Side-chain recognition between a nanobody and a DUF2188 protein

The target is a DUF2188 domain-containing protein from Gammaproteobacteria: MMIKVQHQDHQWQVVQPDAAPVPFESGASAFDFANDLARAHHAETGDSSGVRVEVGEAFVDAVHYD

The starting nanobody, numbered sequentially along its chain, is: QVQLQESGGGLVQAGGSLRLSCAASGSVSNIRQMGWYRQAPGKLRELVAAITGGGSTRYADSVKGRFTISRDNAKNTVYLQMNSLKAEDTAVYYCNALRVDSHDAAQYWGQGTQVTVSS

In silico complex, binder last:
Amino acid sequence: MMIKVQHQDHQWQVVQPDAAPVPFESGASAFDFANDLARAHHAETGDSSGVRVEVGEAFVDAVHYD
Amino acid sequence: QVQLQESGGGLVQAGGSLRLSCAASGSVSNIRQMGWYRQAPGKLRELVAAITGGGSTRYADSVKGRFTISRDNAKNTVYLQMNSLKAEDTAVYYCNALRVDSHDAAQYWGQGTQVTVSS
């Protein structure tokens, strides 16, 4: 599961597959929430998970759990 | 406003070892990940290894088992221990940091350090 942290229109969002985006006012809070989701998903399912962060016009891989 | 200073590159024979260091300075709060990328002439820059603030690590398949990334949080420094070096590891190695704070996400890059592996 790949979770995205993105900054659009002065709002941070955490986007996971098949769920509504979760808004944040702070990029730091959005990142911490996404990291916790990825870690929990891997711990509960055994599936690979990770976090990508929007930087400029691209996404940077930031966290990966195997 | 993050400066990255790399060191430890050089010339080494195949099968040898090198240890790269990257010290971060400036606005080092909210660095979420640091890592190493490399670029050989005529090739795209590729991830080598990365480590998060929590200690999670990631490696390119081509270096697994040979390279180890580590960090010293007190010094805001990451290290890349490179063992069993091959000619294919010859490249400029760049330190990278990802910072995510309340307002922005940004990447920072070091100047690069040359690693040359001879046969």
């Amino acid at each position: 599961m790949m979770i995205k942290v993105q900054h659009q229109d002065h709002q941070w969002q955490v986007v996971q597959p098949d769920a509504a985006p979760v808004p944040f006012e702070s990029g730091a809070s959005a990142f911490d929430f996404a990291n916790d989701l990825a870690r929990a998903h891997h711990a509960e399912t055994g599936d690979s998970s990770g976090v990508r962060v929007e930087v400029g016009e691209a996404f940077v891989d930031a966290v990966h759990y195997d | 406003q993050v400066q990255l200073q790399e060191s430890g590159g050089g010339l080494v024979q195949a099968g040898g070892s090198l240890r790269l260091s990257c010290a971060a300075s400036g606005s080092v709060s909210n660095i979420r990940q640091m890592g190493w990328y490399r670029q050989a002439p005529g090739k795209l820059r590729e991830l080598v290894a990365a480590i998060t603030g929590g200690g999670s690590t990631r490696y390119a398949d081509s270096v697994k088992g040979r390279f180890t990334i580590s960090r010293d949080n007190a010094k805001n420094t990451v290290y890349l221990q490179m063992n069993s070096l091959k000619a294919e590891d010859t490249a400029v190695y760049y330190c990278n940091a990802l910072r995510v704070d309340s307002h922005d996400a940004a990447q920072y890059w070091g100047q690069g350090t040359q690693v040359t592996v001879s046969s």

Every structure and effect described here rests on computed predictions rather than measurement.

Trial 1. With the binder edit Q33R, binding is expected to increase greatly over the starting design. In CDR1, Arg33 does what Gln33 does, hydrogen bonding to the backbone of target Asp61 and resting against Ala62. Elsewhere, binder Arg32 leaves target Ala28, and binder Asp101 loses a backbone hydrogen bond to target Gly27. These contacts do not explain the gain, though a positive charge near the acidic Asp61 may contribute. The variant becomes the template, the best design so far, on which further edits are made.

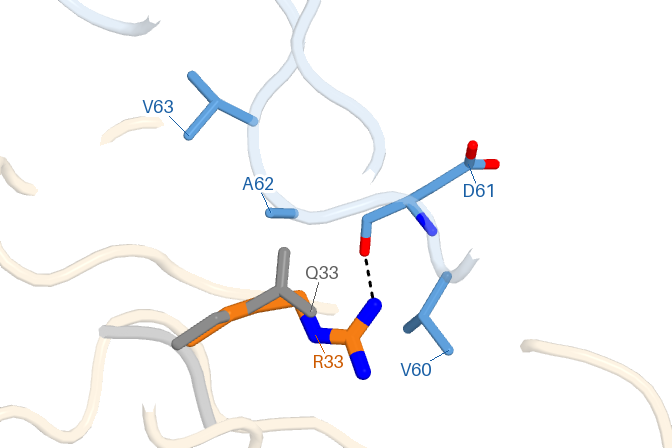
Q33R beside target Val60, Asp61, Ala62 and Val63, with the old side chain gray, the new one orange and target residues blue. Only one of the repeated predictions is pictured each time, with dashes for its possible hydrogen bonds; the text goes by what most predictions agree on, which may be fewer bonds.

Trial 2. For A105W, the prediction is a large setback. Ala105 in the binder's CDR3 only grazes the target, whereas tryptophan lies against target Val53, Ala58, Phe59 and Val60. Other contacts form too, but binder Arg33 and Ser56 lose their hydrogen bonds to the backbone of target Asp61 and His64, and binder Arg58 loses its salt bridge to Asp61. The bulky ring seems to gain its packing at the expense of polar contacts elsewhere.

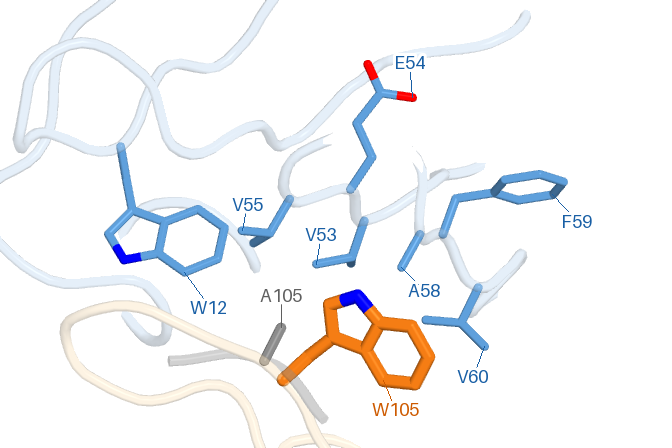
A105W with target Trp12, Val53, Ala58, Phe59 and Val60.

Trial 3. Together, R32Y, R58N, L98R and D104F seem to hurt predicted binding badly. The variant cannot be placed reliably on the target, so its contacts are unknown. In the template, binder Arg32 and Arg58 form salt bridges with target Asp32 and Asp61, while binder Leu98 meets target Val53 and Ala62. Removing both bridges and putting a charge into a nonpolar contact could each be costly.

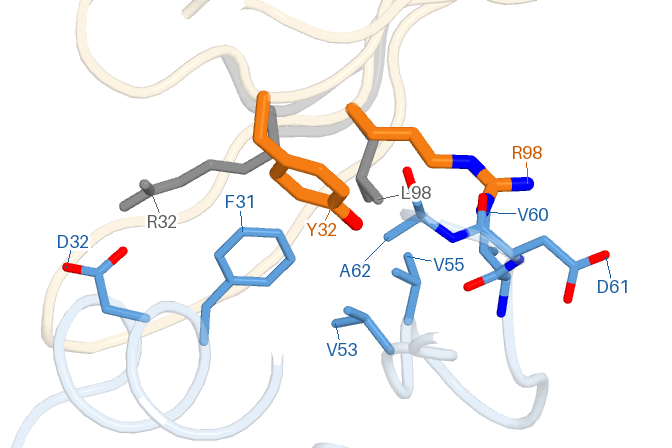
R32Y and L98R laid onto the template's pose, near target Phe31, Asp32, Val53 and Ala62.

Trial 4. In the modelled complex, the L98S variant binds far less favorably than the template. No dependable binding arrangement emerges. Serine is short and polar, and probably cannot cover target Val53 and Ala62 as leucine does. Because this edit stands alone, it points to binder Leu98 as a hydrophobic anchor.

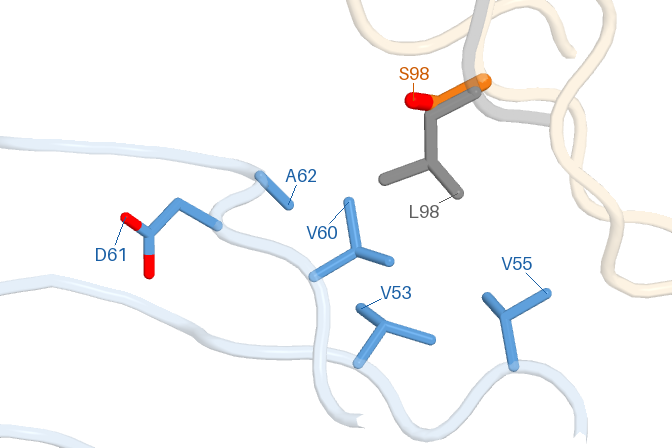
L98S laid onto the template's pose, near target Val53, Val55, Val60 and Ala62.

Trial 5. With R33K, binding is expected to stay about level with the template. Binder Lys33 keeps the hydrogen bond to the backbone of target Asp61 and the contact with Ala62, and also leans on Asp61. This suggests that a long, positive side chain matters more here than arginine's particular shape. The template retains Arg33.

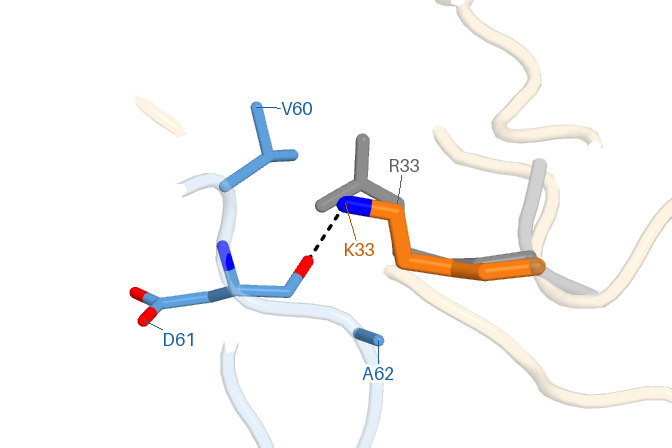
R33K beside target Val60, Asp61 and Ala62.

Trial 6. The computed verdict on S56V is an improvement. Ser56 in the binder's CDR2 hydrogen bonds to the backbone of target His64. Valine gives up that bond and nestles against target Val63 and Tyr65. Covering these side chains plausibly yields more than a hydrogen bond for which water can compete. Val56 joins the template.

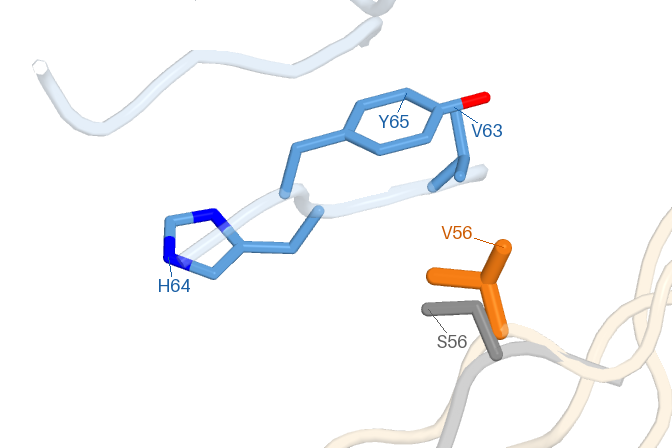
S56V beside target Val63, His64 and Tyr65.

Trial 7. The combination R32N, L98V, D104E and A105V appears to weaken predicted binding sharply. The nanobody sits differently on the target. Its residue 32 leaves target Phe31 and Asp32 for Val60, and its residue 98 moves from target Val53 and Ala62 to Val55 and Val60. Binder Val105 meets target Trp12 and Gly27, while binder Glu104 merely brushes target Ala28. The new contacts apparently do not make up for the old, though no single edit can be blamed.

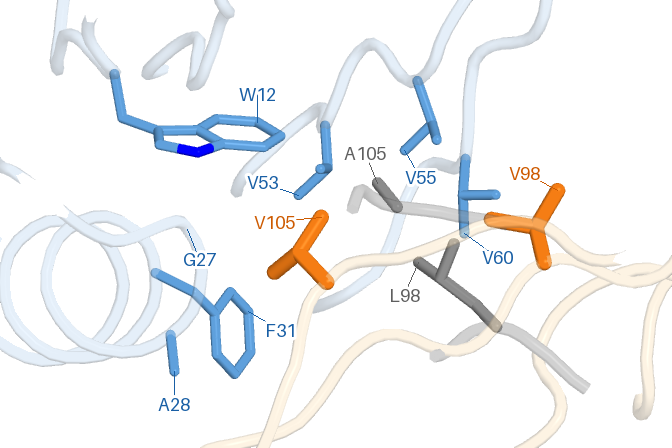
A105V and L98V with target Trp12, Gly27, Val53, Val55 and Val60.

Trial 8. Modelled with the target, the R33Q variant binds far less favorably than the template. The restored glutamine still contacts target Asp61 and Ala62, although binder Val56 slips off target Val63. Since lysine can replace arginine and neutral glutamine cannot, charge is the likeliest distinction.

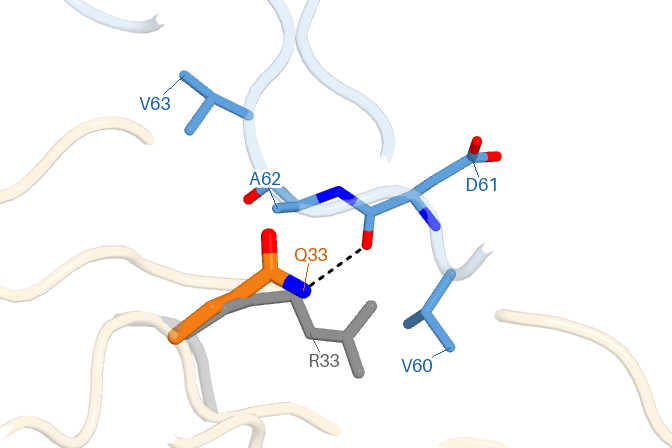
R33Q beside target Val60, Asp61, Ala62 and Val63.

Trial 9. Once R33H, V56A, D101N and A105S are introduced, binding is expected to fall steeply. The variant's placement is too uncertain to assign contacts. Histidine is mostly uncharged at neutral pH, and alanine offers less surface to target Val63 and Tyr65, so the set may undo both earlier gains.

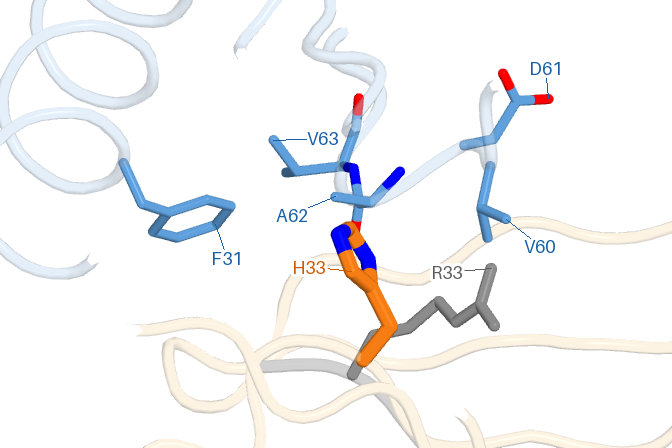
R33H laid onto the template's pose, near target Phe31, Asp61, Ala62 and Val63.

Trial 10. For D104E, the prediction is a neutral change. Aspartate and glutamate at this binder position both make only glancing contact with target Trp12. The charge is conserved, and the extra methylene appears to find nothing to hold. The template keeps Asp104.

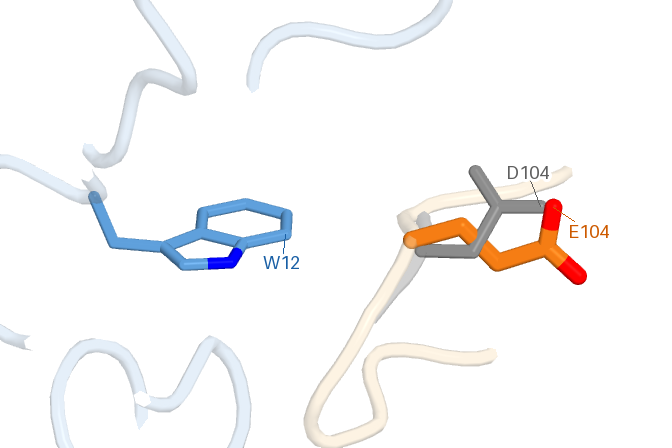
D104E beside target Trp12.

Trial 11. As a group, R32F, D101H, S102G and D104Y look very damaging to predicted binding. No trustworthy complex results. In the template, binder Ser102 hydrogen bonds to target Ser26 and, through its backbone, to target Trp12 and Gly27. Glycine removes the hydroxyl and may loosen this loop, while binder Phe32 cannot form a salt bridge with target Asp32. Either could contribute.

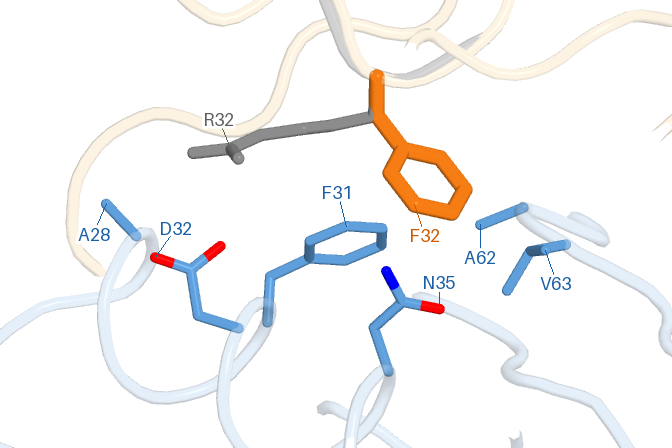
R32F laid onto the template's pose, near target Ala28, Phe31, Asp32 and Asn35.

Trial 12. In the computed complex, the D101G variant binds about as favorably as the template. Binder residue 101 holds target Ala28 through a hydrogen bond between backbones, which glycine preserves. The aspartate side chain therefore seems dispensable. Binder Leu98 loses contact with target Val53 at no evident net cost, and the template stays unchanged.

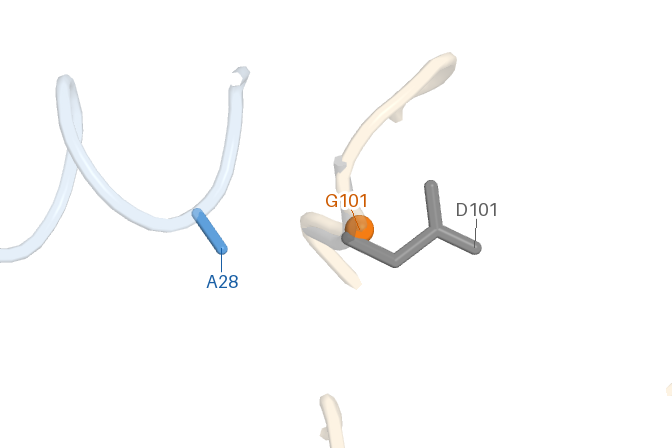
D101G beside target Ala28.

Trial 13. With R32K, V100Y, S102P and D104A, binding is expected to decrease greatly. The variant has no well-defined position, so only the template's contacts offer clues. There, binder Val100 fits against target Gly27, Phe31 and Val53, a space that tyrosine may overfill. Proline at binder position 102 also removes a backbone hydrogen bond donor from a segment that binds largely through its main chain.

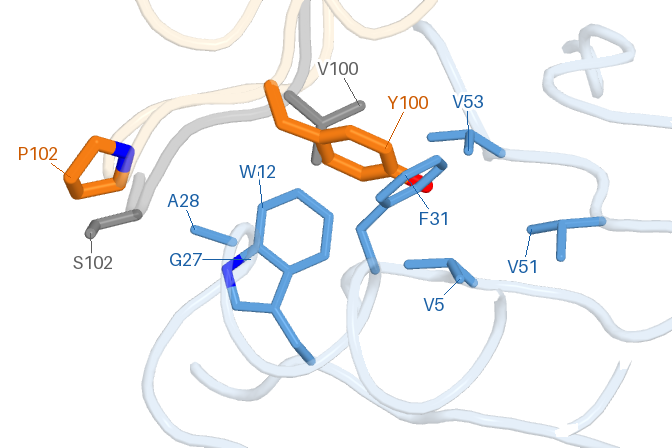
V100Y and S102P laid onto the template's pose, near target Trp12, Gly27, Phe31 and Val53.

Trial 14. The computed verdict on R32H, D101L, S102H and D104N is a major setback. How this variant would dock remains unresolved. Histidine is a poor substitute for binder Arg32 in the salt bridge to target Asp32, and the new side chains at binder positions 101 and 102 could hinder the close approach to target Gly27 and Ala28. These possibilities cannot be separated.

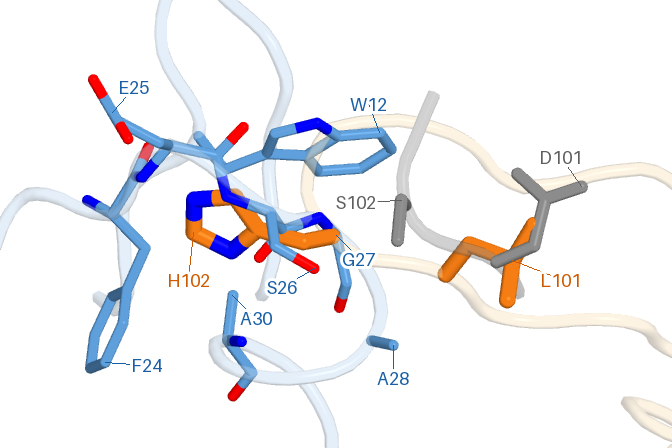
S102H and D101L laid onto the template's pose, near target Trp12, Ser26, Gly27 and Ala28.

Trial 15. Together, R33V, T52A, S102L and Q107F seem to impair predicted binding severely. Again the new contacts cannot be established. The binder loses the charge at position 33 and the hydroxyl at 102, shortens a side chain that meets target Val63, and enlarges one that meets target Val60. The lost charge is a reasonable suspect, given trial 8, but is not isolated here.

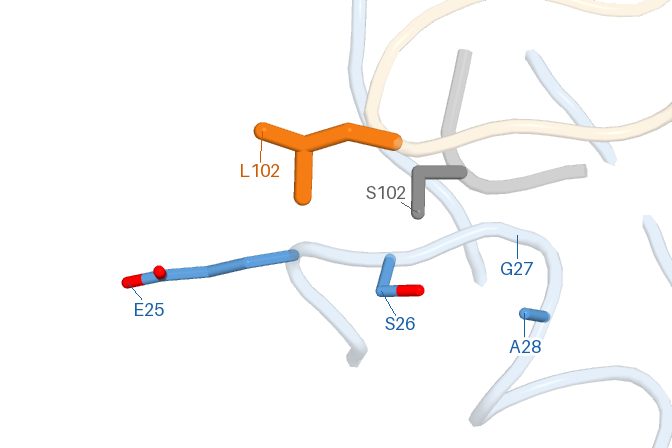
S102L with target Glu25, Ser26, Gly27 and Ala28.

Trial 16. When modelled, the variant carrying D101T, S102Y, H103T and Q107E binds far less favorably than the template. The binder loop keeps its backbone hydrogen bonds and adds others to target Gly27 and His7, and binder Glu107 still touches target Val60. However, binder Tyr102 lies against target Glu25 and Ser26 without serine's hydrogen bond to Ser26, and binder Val100 parts from target Phe31. Those losses may outweigh the additions.

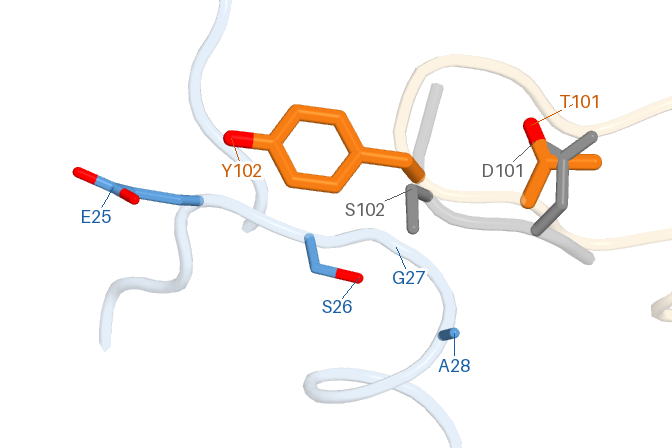
S102Y and D101T with target Glu25, Ser26, Gly27 and Ala28.

Trial 17. Once R32N, T57V, D101S and S102K are made, binding is expected to decrease. Binder Asn32 stays against target Phe31 but has no salt bridge to Asp32. Binder Ser101 adds a backbone bond to target Gly27, and binder Val57 makes no lasting contact. As in trial 16, binder residue 102 loses its hydrogen bond to target Ser26 and binder Val100 leaves Phe31, which hints that these contacts matter.

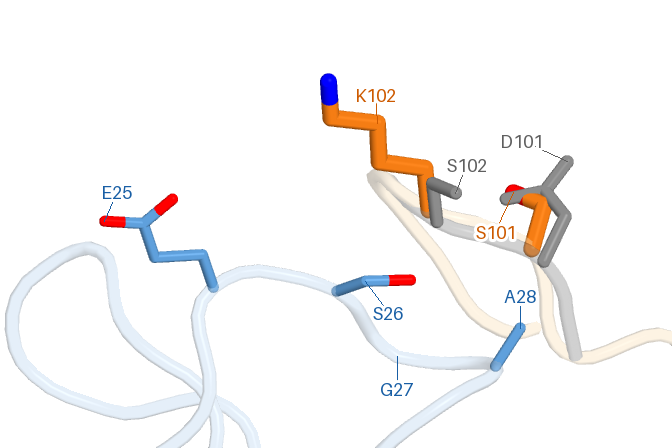
S102K and D101S with target Glu25, Ser26, Gly27 and Ala28.

Trial 18. For N30F, G53F, S102D and D104E, the prediction is an improvement. Binder Phe30 rests on target Ala28, which asparagine scarcely reaches. Binder Asp102 preserves the hydrogen bonds to target Trp12, Ser26 and Gly27 and fits more snugly against Ser26. Binder Phe53 has no persistent contact, and D104E is neutral alone, so positions 30 and 102 are plausible but unproven sources of the gain. All four edits enter the template.

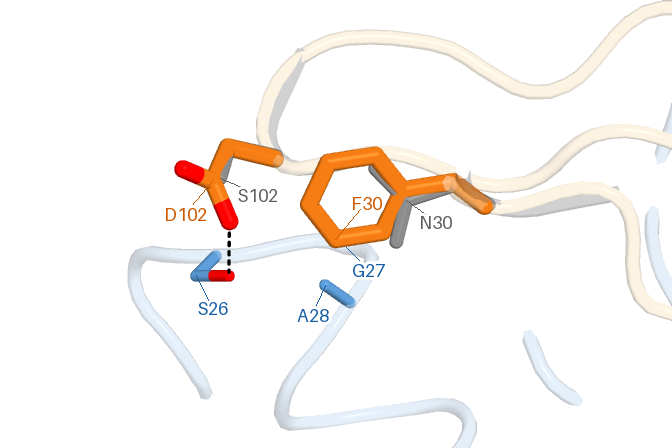
S102D and N30F with target Ser26, Gly27 and Ala28.

Trial 19. A105P appears to hurt predicted binding greatly. In the current template, binder Ala105 sits against target Trp12. Proline keeps that contact and adds target Val53, but binder Asp102 loses its backbone bonds to target Trp12 and Gly27, and binder Val100 also leaves Gly27. The rigid ring probably bends CDR3 away from the shape that supports these contacts. Alanine is retained.

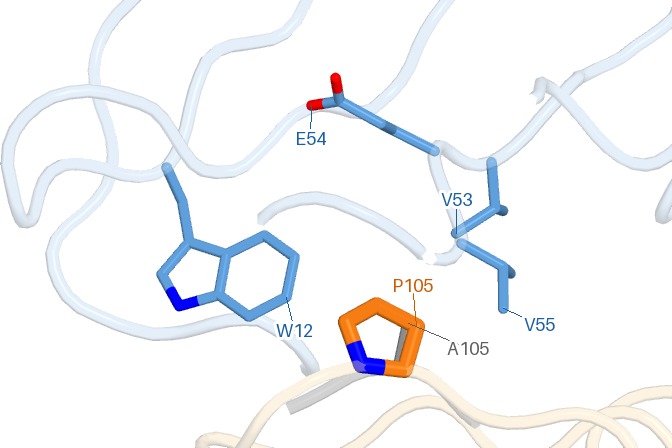
A105P with target Trp12, Val53, Glu54 and Val55.

The best design overall comes from trial 18 and is predicted to bind far better than the start. It carries N30F, Q33R, G53F, S56V, S102D and D104E: QVQLQESGGGLVQAGGSLRLSCAASGSVSFIRRMGWYRQAPGKLRELVAAITFGGVTRYADSVKGRFTISRDNAKNTVYLQMNSLKAEDTAVYYCNALRVDDHEAAQYWGQGTQVTVSS

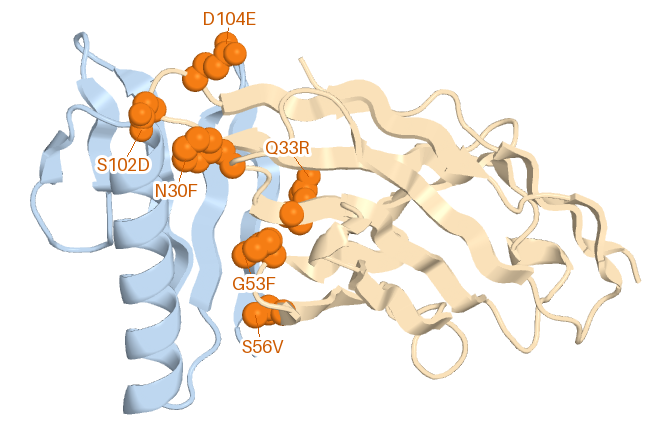
The final complex, with the target pale blue, the binder pale orange and side chains that differ from the start as orange spheres.

The predictions favor a binder that brings positive charge to the target's aspartates. Binder Arg32 pairs with target Asp32 while lying against Phe31, and position 33 does best with arginine or lysine beside target Asp61. They also favor moderately sized side chains on the target's nonpolar strand surface: binder Leu98 on target Val53 and Ala62, binder Val56 on target Val63 and Tyr65, and binder Val100 between target Val53 and the helical Phe31. Binder Thr52 and Gln107 add contacts with target Val63 and Val60, and binder Phe30 covers target Ala28. Of these positions, only 33, 56 and 98 are tested by single edits.

In CDR3, the favored designs preserve backbone hydrogen bonds to target Trp12, Gly27 and Ala28, with a small polar residue, serine or aspartate, at binder position 102 to engage target Ser26. Binder position 101 tolerates glycine, and 104 accepts either acidic residue. The predictions argue against removing the charge at binder position 33 and probably 32, making 98 small and polar, placing a large side chain at 102, or replacing Ala105 with tryptophan or proline. Added contacts appear to help only when the salt bridge to target Asp32, the hydrophobic packing and the loop's hydrogen bonds survive.